Reading a minibinder's interface with ArsR

The surface this binder covers is mostly helical: a long stretch of hydrophobic, polar and charged side chains, with a neighbouring helix and a short loop at one end. It belongs to ArsR, a DNA-binding transcriptional repressor from Methanothrix, and the 76-residue binder lays two helices against it. Nothing here is measured in a laboratory; all structures and effects on binding come from computation.

The target sequence is MINIVRILIPYHRLIAIGLYRYRILHVHDMAQKSVSDLRIKILRALSDPTRLELLEYLSGGERCVCEILPAFQRSQSTISKHLNILYEADILERKIEGKRTIYRIKDSQVFDLICMVDSIALKQISELSNAGKLLERSLNNRR

The starting binder is MSPLAARLRFAERRVRMLGPALREVRRNYDDSDDDDDDDDDHHHLLGRILRQLERMYRRARRYLAETLRRNAAALQ

Co-folded model of the target and the binder:
């Protein structure tokens, strides 16, 4: 269960008037909408082959845009759009050092999520790969 | 978990997951080539999957090696 209390800032000012109950209900509703929107934004940001490759590349550590562009066979504008989508979804952080923009993974838990999706996909691939053998075994057992 | 530990864990998990998957599909692809039956569509599907897994596996191994290299000082 998400700790809603961490969202309820300066509620000590509201207790005396009964606004405390109104604030708790309102913040709870906002927190639920906010969590739902953030989940969708994260999932949409991950739903692209190039962005998954970028995250795989960045899993080895932070990289400047100057390193990222030549590592991918795509236009600068395309790579910049993908990086910005990941940044806006709060999956990447960026910082400016002189004239360079440096990207890094903000929270390594994104890798756990990607690995779980990979596990699901690889199980499906395994089942597809074995389909002929499973059917053949079933037919042989009937004989 | 430290950033280095997380990077190494992810890179190693990718290789550990993809390696066995690739070997299984390759075996089934080779087996389907020996079949003279109506498995042509299945054989071609496995071929496409095999090529995709090979690309993913090579990339995962390259990034694991690069992660180890870039963090060599921190690993000592």
């Amino acid at each position: 269960m998400i700790n809603i209390v961490r969202i309820l800032i300066p509620y000590h000012r509201l207790i005396a008037i009964g606004l405390y109950r109104y604030r708790i209900l309102h913040v709870h509703d906002m927190a639920q909408k906010s969590v739902s929107d953030l989940r969708i934004k994260i999932l949409r940001a991950l739903s692209d082959p190039t962005r998954l490759e970028l995250l795989e590349y960045l899993s080895g550590g932070e990289r400047c845009v100057c390193e990222i562009l030549p590592a991918f066979q795509r236009s600068q504008s395309t790579i910049s759009k993908h990086l910005n989508i990941l940044y806006e979804a709060d999956i990447l952080e960026r910082k400016i050092e002189g004239k360079r923009t440096i990207y890094r993974i903000k929270d390594s838990q994104v890798f756990d999520l990607i690995c779980m999706v990979d596990s699901i996909a690889l199980k499906q691939i395994s089942e597809l790969s074995n389909a002929g053998k499973l059917l053949e075994r079933s037919l042989n057992n009937r004989r | 978990m430290s950033p280095l530990a997380a990077r190494l864990r992810f890179a190693e998990r990718r290789v550990r997951m993809l390696g066995p998957a690739l070997r299984e599909v390759r075996r089934n692809y080779d087996d389907s080539d020996d079949d003279d039956d109506d498995d042509d569509d299945h054989h071609h599907l496995l071929g496409r999957i095999l090529r995709q897994l090979e690309r993913m596996y090579r990339r995962a191994r390259r990034y694991l090696a690069e992660t180890l290299r870039r963090n060599a000082a921190a690993l000592q």

Each round makes its replacements in the running best, initially this starting binder, and is judged against it.

Is predicted binding better after E to K at position 66, or not? Not; it is far worse. Binder E66 forms a salt bridge with target R63, whereas lysine sets a positive charge beside that arginine. Trading attraction for repulsion probably explains the drop.

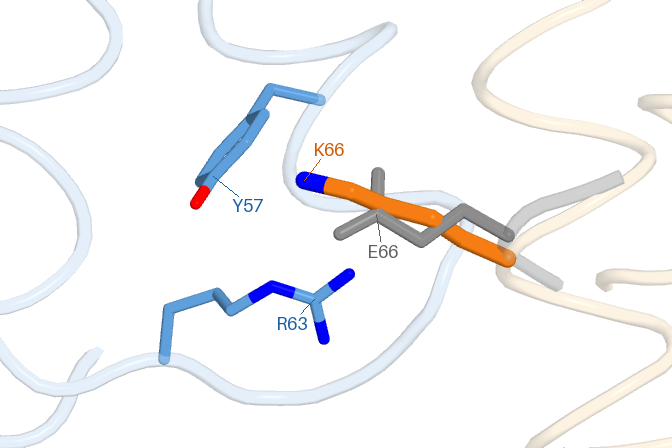
E to K at binder position 66 near target Y57 and R63, with the old side chain gray, the new one orange and target residues blue. Here and below, any dashes link polar atoms that lie close in one sampled model; only those that persist from model to model count as bonds in the text.

Does the variant with R to Y at both positions 14 and 70 bind more tightly in the model? No, far less tightly. Binder R14 had salt bridges to target E56 and D118, and binder R70 had one to target E67. Neutral tyrosine cannot supply these, but the variant has no reliable placement, so its contacts are unknown.

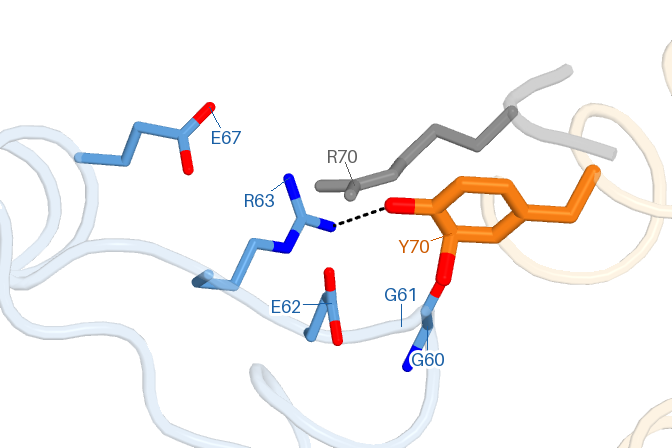
R to Y at binder position 70, beside target E62, R63 and E67.

Is it true that R to Y at position 9 with F to W at position 10 would leave predicted binding unaffected? No, it would drop. Position 9 loses its salt bridge to target D112. The larger ring at position 10 keeps target F111 and C115 but trades E56 and S59 for D112. Either change could be responsible.

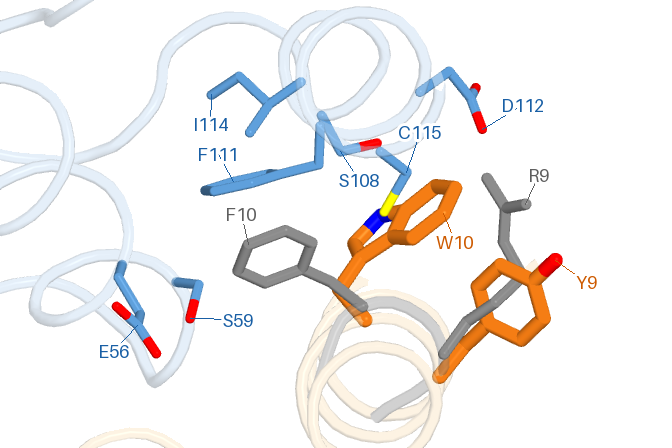
R to Y at binder position 9 and F to W at position 10, near target F111, D112 and C115.

With Y to N at position 63, is the binder expected to hold on as well as before? Yes, and even better. Tyrosine lay against target E56 and Y57; asparagine keeps the E56 contact and hydrogen-bonds to target S59. A small polar side chain seems to suit this polar edge. The variant becomes the running best.

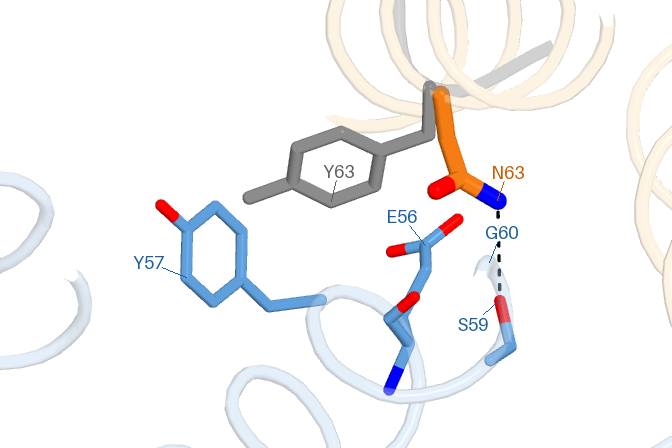
Y to N at binder position 63, with target E56, Y57 and S59.

Is modelled binding better after A to R at position 11? Not better; about the same. Where alanine made no lasting contact, arginine hydrogen-bonds to target S59 and the backbone of target E56 and Y57. However, it approaches the positive target R63, and binder N63 loses its hydrogen bond. Gains and losses may cancel, and the replacement is not kept.

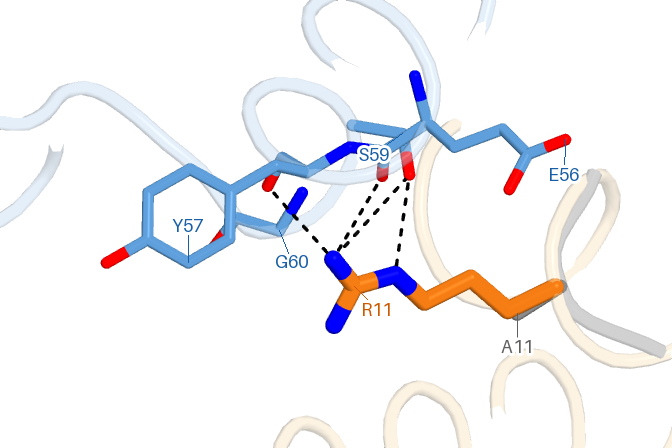
A to R at binder position 11, with target E56, Y57 and S59.

Does R to A at position 16 give tighter predicted binding? No, about equally tight. Neither side chain has a stable contact with the target, so there is probably little to lose. The running best stays.

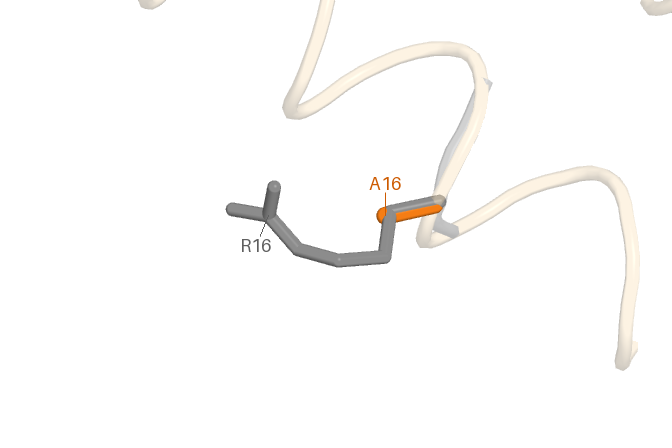
R to A at binder position 16, with no target residue near enough to draw.

Would N to Y at position 63 with T to F at position 67 leave computed binding unaffected? No, it would fall. Tyrosine regains target Y57 and gives up the hydrogen bond to target S59, while phenylalanine rests on target G60 as threonine did. Undoing the earlier gain could be explanation enough, though the phenylalanine's share is unknown.

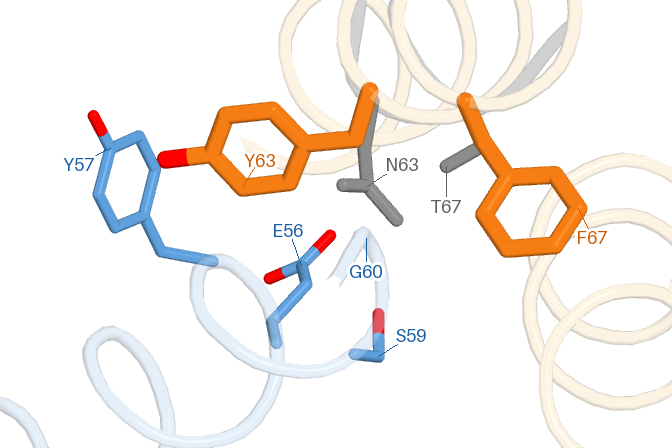
N to Y at binder position 63 and T to F at position 67, near target E56, Y57, S59 and G60.

With M to R at position 17 and T to F at position 67, does the modelled binder hold on as well? No, much less well. Methionine's flexible, nonpolar chain lay across target D118, S119 and L122; arginine offers only a hydrogen bond to S119. Position 67 still touches target G60. Lost packing is a plausible cause, but the phenylalanine may contribute.

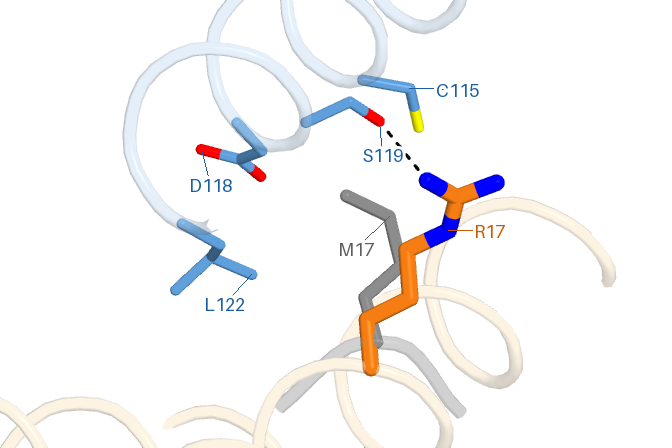
M to R at binder position 17, with target D118, S119 and L122.

Is predicted binding better after F to L at position 10 and E to F at position 24? No, it is far worse. The ring of binder F10 nestled against target F111 and C115, and binder E24 hydrogen-bonded to target S126 and N130. Leucine is smaller and phenylalanine cannot make those bonds, but the model finds no dependable arrangement to inspect.

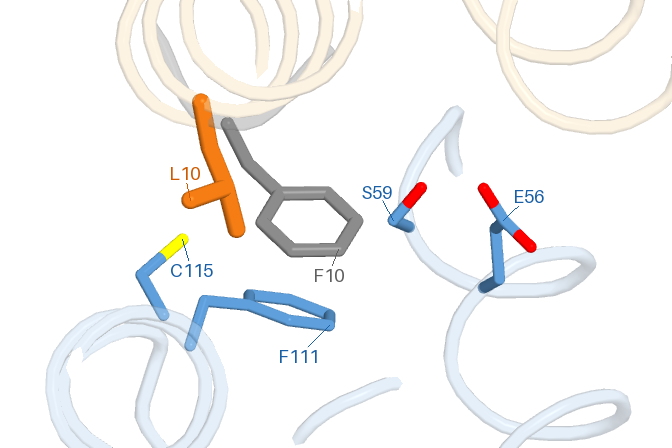
F to L at binder position 10, overlaid on the earlier design's pose, with target E56, S59, F111 and C115.

Should the variant with N to H at position 28 and R to G at position 70 bind more tightly? No, the prediction is far weaker. Binder N28 hydrogen-bonded to target S129, N130 and K133, and binder R70 to the backbone of target E62. Both ends of the interface change together, and the resulting placement is too uncertain to tell which matters.

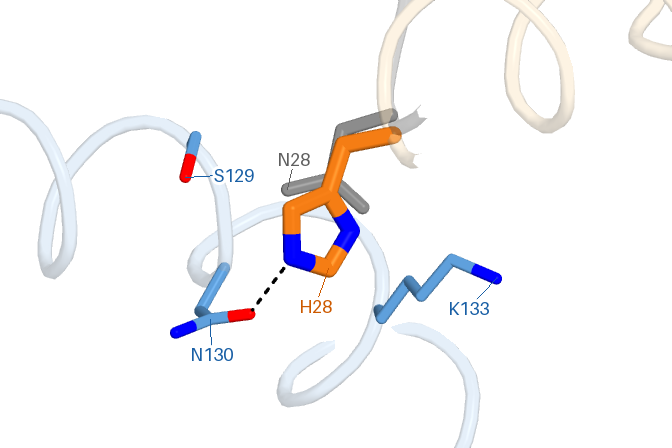
N to H at binder position 28, with target S129, N130 and K133.

Is it true that R to K at position 27 with L to F at position 53 would leave predicted binding unaffected? No, it would drop sharply. Position 27 no longer sits near the like-charged target K133, and phenylalanine presses against target L122 and I125, which leucine only grazed. Binder N28 loses a backbone hydrogen bond, but these otherwise promising contacts do not explain so large a fall.

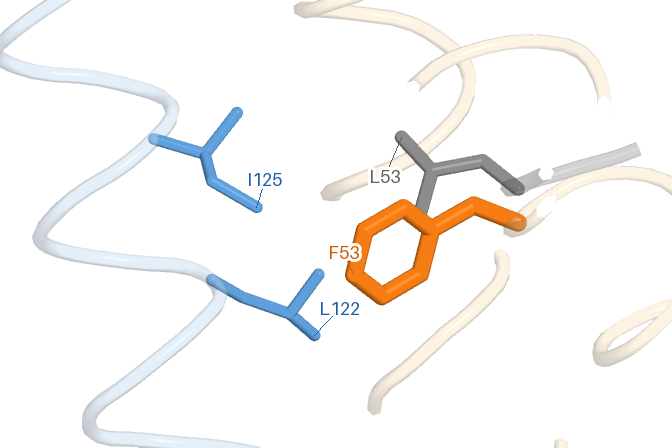
L to F at binder position 53, with target L122 and I125.

With F to R at position 10 and R to E at position 27, is the binder expected to hold on as well? No, far less well. Arginine touches target F111 and hydrogen-bonds to the backbone of target S59, but abandons target C115 and E56. The new glutamate finds no steady partner. A charge at a largely hydrophobic site is the likelier problem, though it is not tested alone.

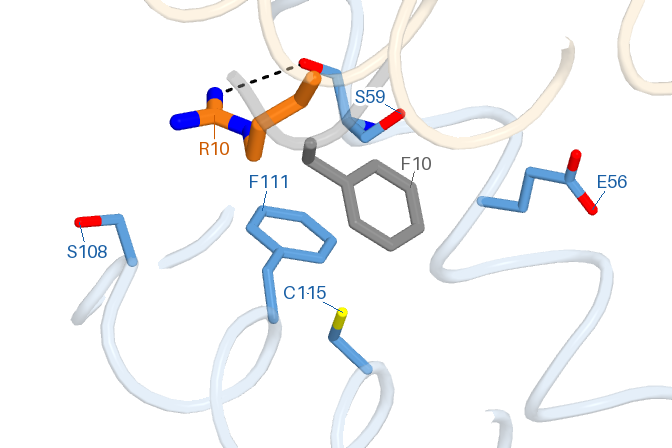
F to R at binder position 10, near target S59, F111 and C115.

Is computed binding better after N to A at position 28, or not? Not; it is worse. Alanine touches target S129 but cannot reproduce asparagine's hydrogen bonds to target S129, N130 and K133. This single replacement suggests that the polar network matters.

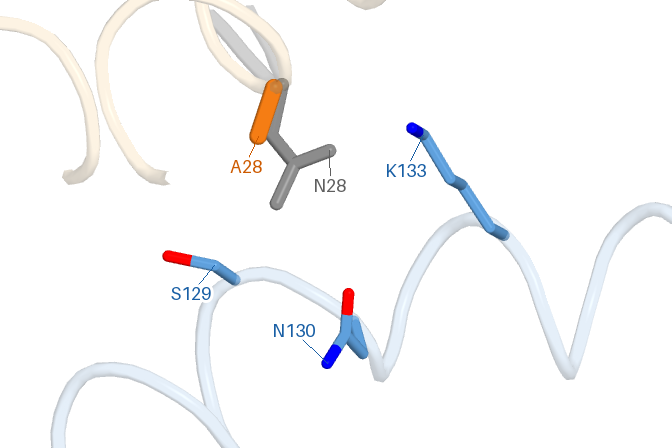
N to A at binder position 28, with target S129, N130 and K133.

Does N to R at position 28 with D to N at position 31 tighten predicted binding? No, it weakens it greatly. Arginine still hydrogen-bonds to target S129 and N130, but both positions lose target K133, including the salt bridge from binder D31. Binder E24 also loses its hydrogen bonds. A long, positive side chain may disturb this network, although the lost acid could matter too.

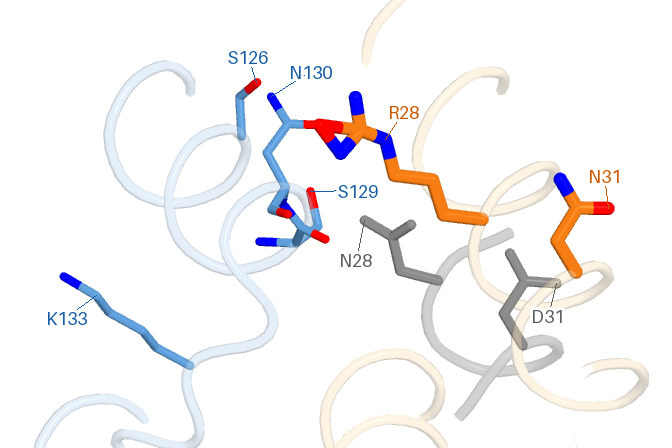
N to R at binder position 28 and D to N at position 31, near target S129, N130 and K133.

Would E to Q at position 24 with N to W at position 63 leave modelled binding unaffected? No, it would fall steeply. Glutamine merely brushes the target, without glutamate's hydrogen bonds to target S126 and N130. Tryptophan leans on target Y57 in place of E56 and S59. Polar contacts vanish at both sites, so neither can be singled out.

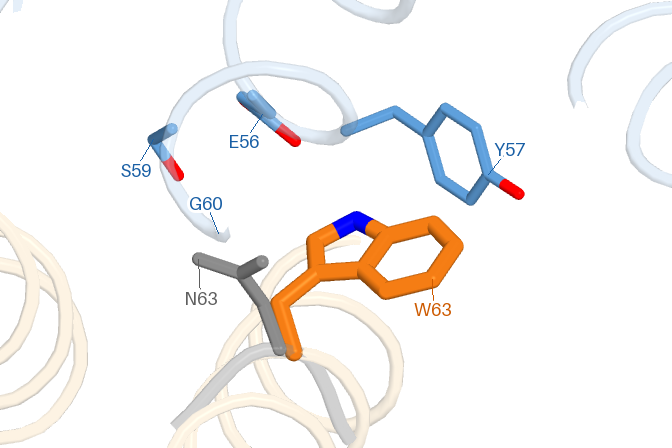
N to W at binder position 63, with target E56, Y57 and S59.

With R to G at position 7 and T to S at position 67, does the predicted hold remain as good? Yes, and it gets better. Both smaller residues make only glancing contact where their predecessors lay against the target around G60. Meanwhile binder F10 reaches target I114, and binder R59 regains a salt bridge to target E56. Less bulk may let the helices settle, even though binder N63 loses its hydrogen bond and binder R9 its salt bridge. Both replacements enter the running best.

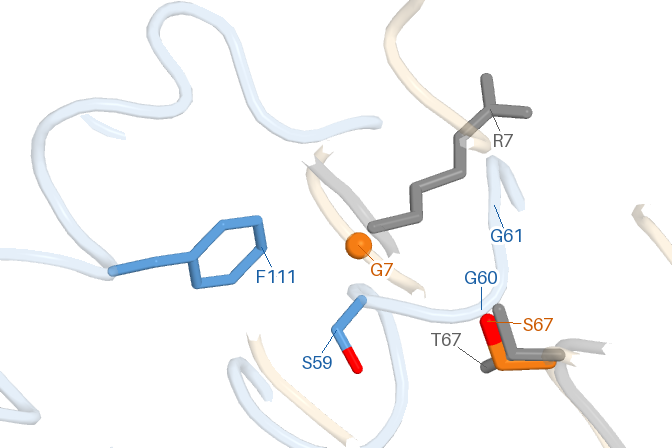
R to G at binder position 7 and T to S at position 67, near target S59, G60, G61 and F111.

Is predicted binding better after A to R at position 11 and L to Q at position 45? Better, yes. Arginine again hydrogen-bonds to target S59 and the backbone of target E56 and Y57. Glutamine keeps leucine's contact with target L128, and binder I49 gains target I125. Arginine alone made little difference earlier, so the benefit could come from glutamine, the pairing or the altered surroundings. Both are carried forward.

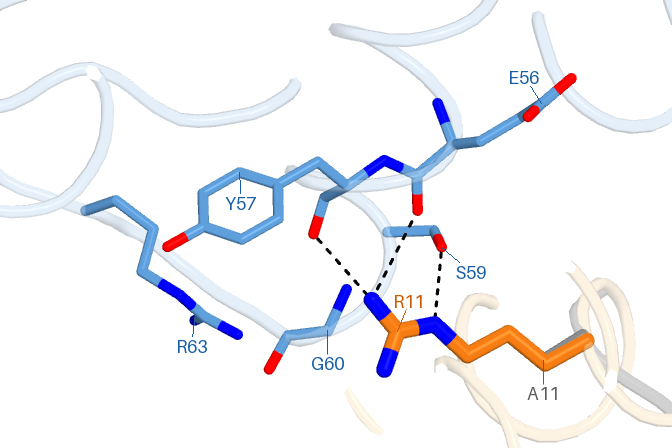
A to R at binder position 11, with target E56, Y57, S59 and R63.

Does the variant with R to K at position 11 and R to A at position 59 bind more tightly in the model? No, far less tightly. Lysine touches target S59 without arginine's hydrogen bonds, and alanine loses both the contact with target E53 and the salt bridge to target E56. Either loss could weaken the grip on this acidic patch.

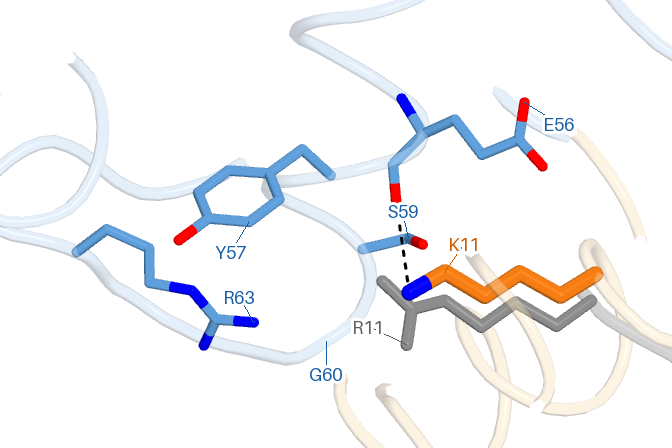
R to K at binder position 11, with target E56, Y57 and S59.

Is it true that R to L at position 14 would leave predicted binding unaffected? No, it would drop a long way. Arginine bridged target E56 and D118; leucine lies against target L122 and I125, with the binder in a different pose. This suggests that the salt bridges help fix the binder's position.

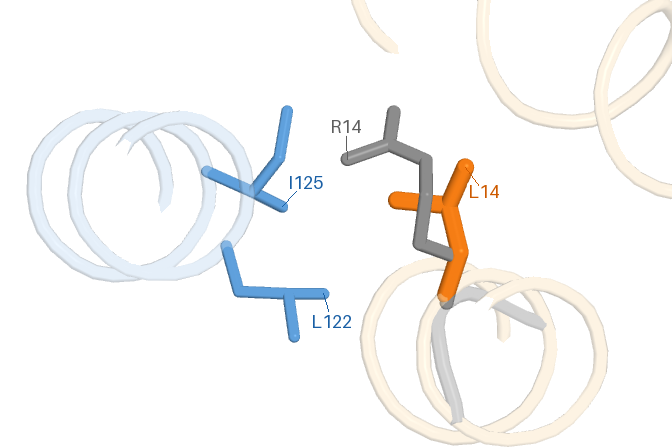
R to L at binder position 14, with the old binder overlaid on the new pose, near target L122 and I125.

The best design overall carries G7, R11, Q45, N63 and S67. It is predicted to bind far better than the start, with a confidently modelled interface.

Its sequence is MSPLAAGLRFRERRVRMLGPALREVRRNYDDSDDDDDDDDDHHHQLGRILRQLERMYRRARRNLAESLRRNAAALQ

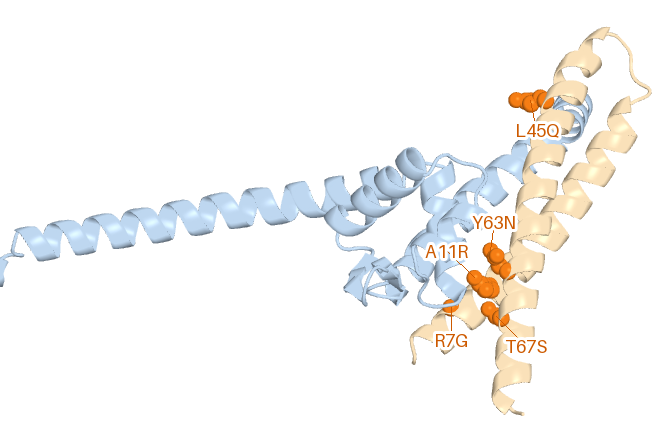
The final complex, with the target pale blue, the binder pale orange and side chains that differ from the start as orange spheres.

What does this target want from a binder? Single replacements give the clearest evidence: the predictions favor arginine at position 14 between target E56 and D118, an acid at 66 facing target R63, asparagine at 28 for hydrogen bonds around target S129, and a small polar residue at 63.

Paired replacements, less decisively, favor phenylalanine at 10 against target F111 and C115, methionine at 17 over target L122, glutamate at 24 beside target S126 and N130, and arginines at 11 and 59 near target E56. They also favor small residues at 7 and 67, beside the target's glycine-rich turn. The predictions argue against a positive charge at 66, charges at the packing positions 10 and 17, large rings at 63, and stripping polar groups from 14, 24 or 28.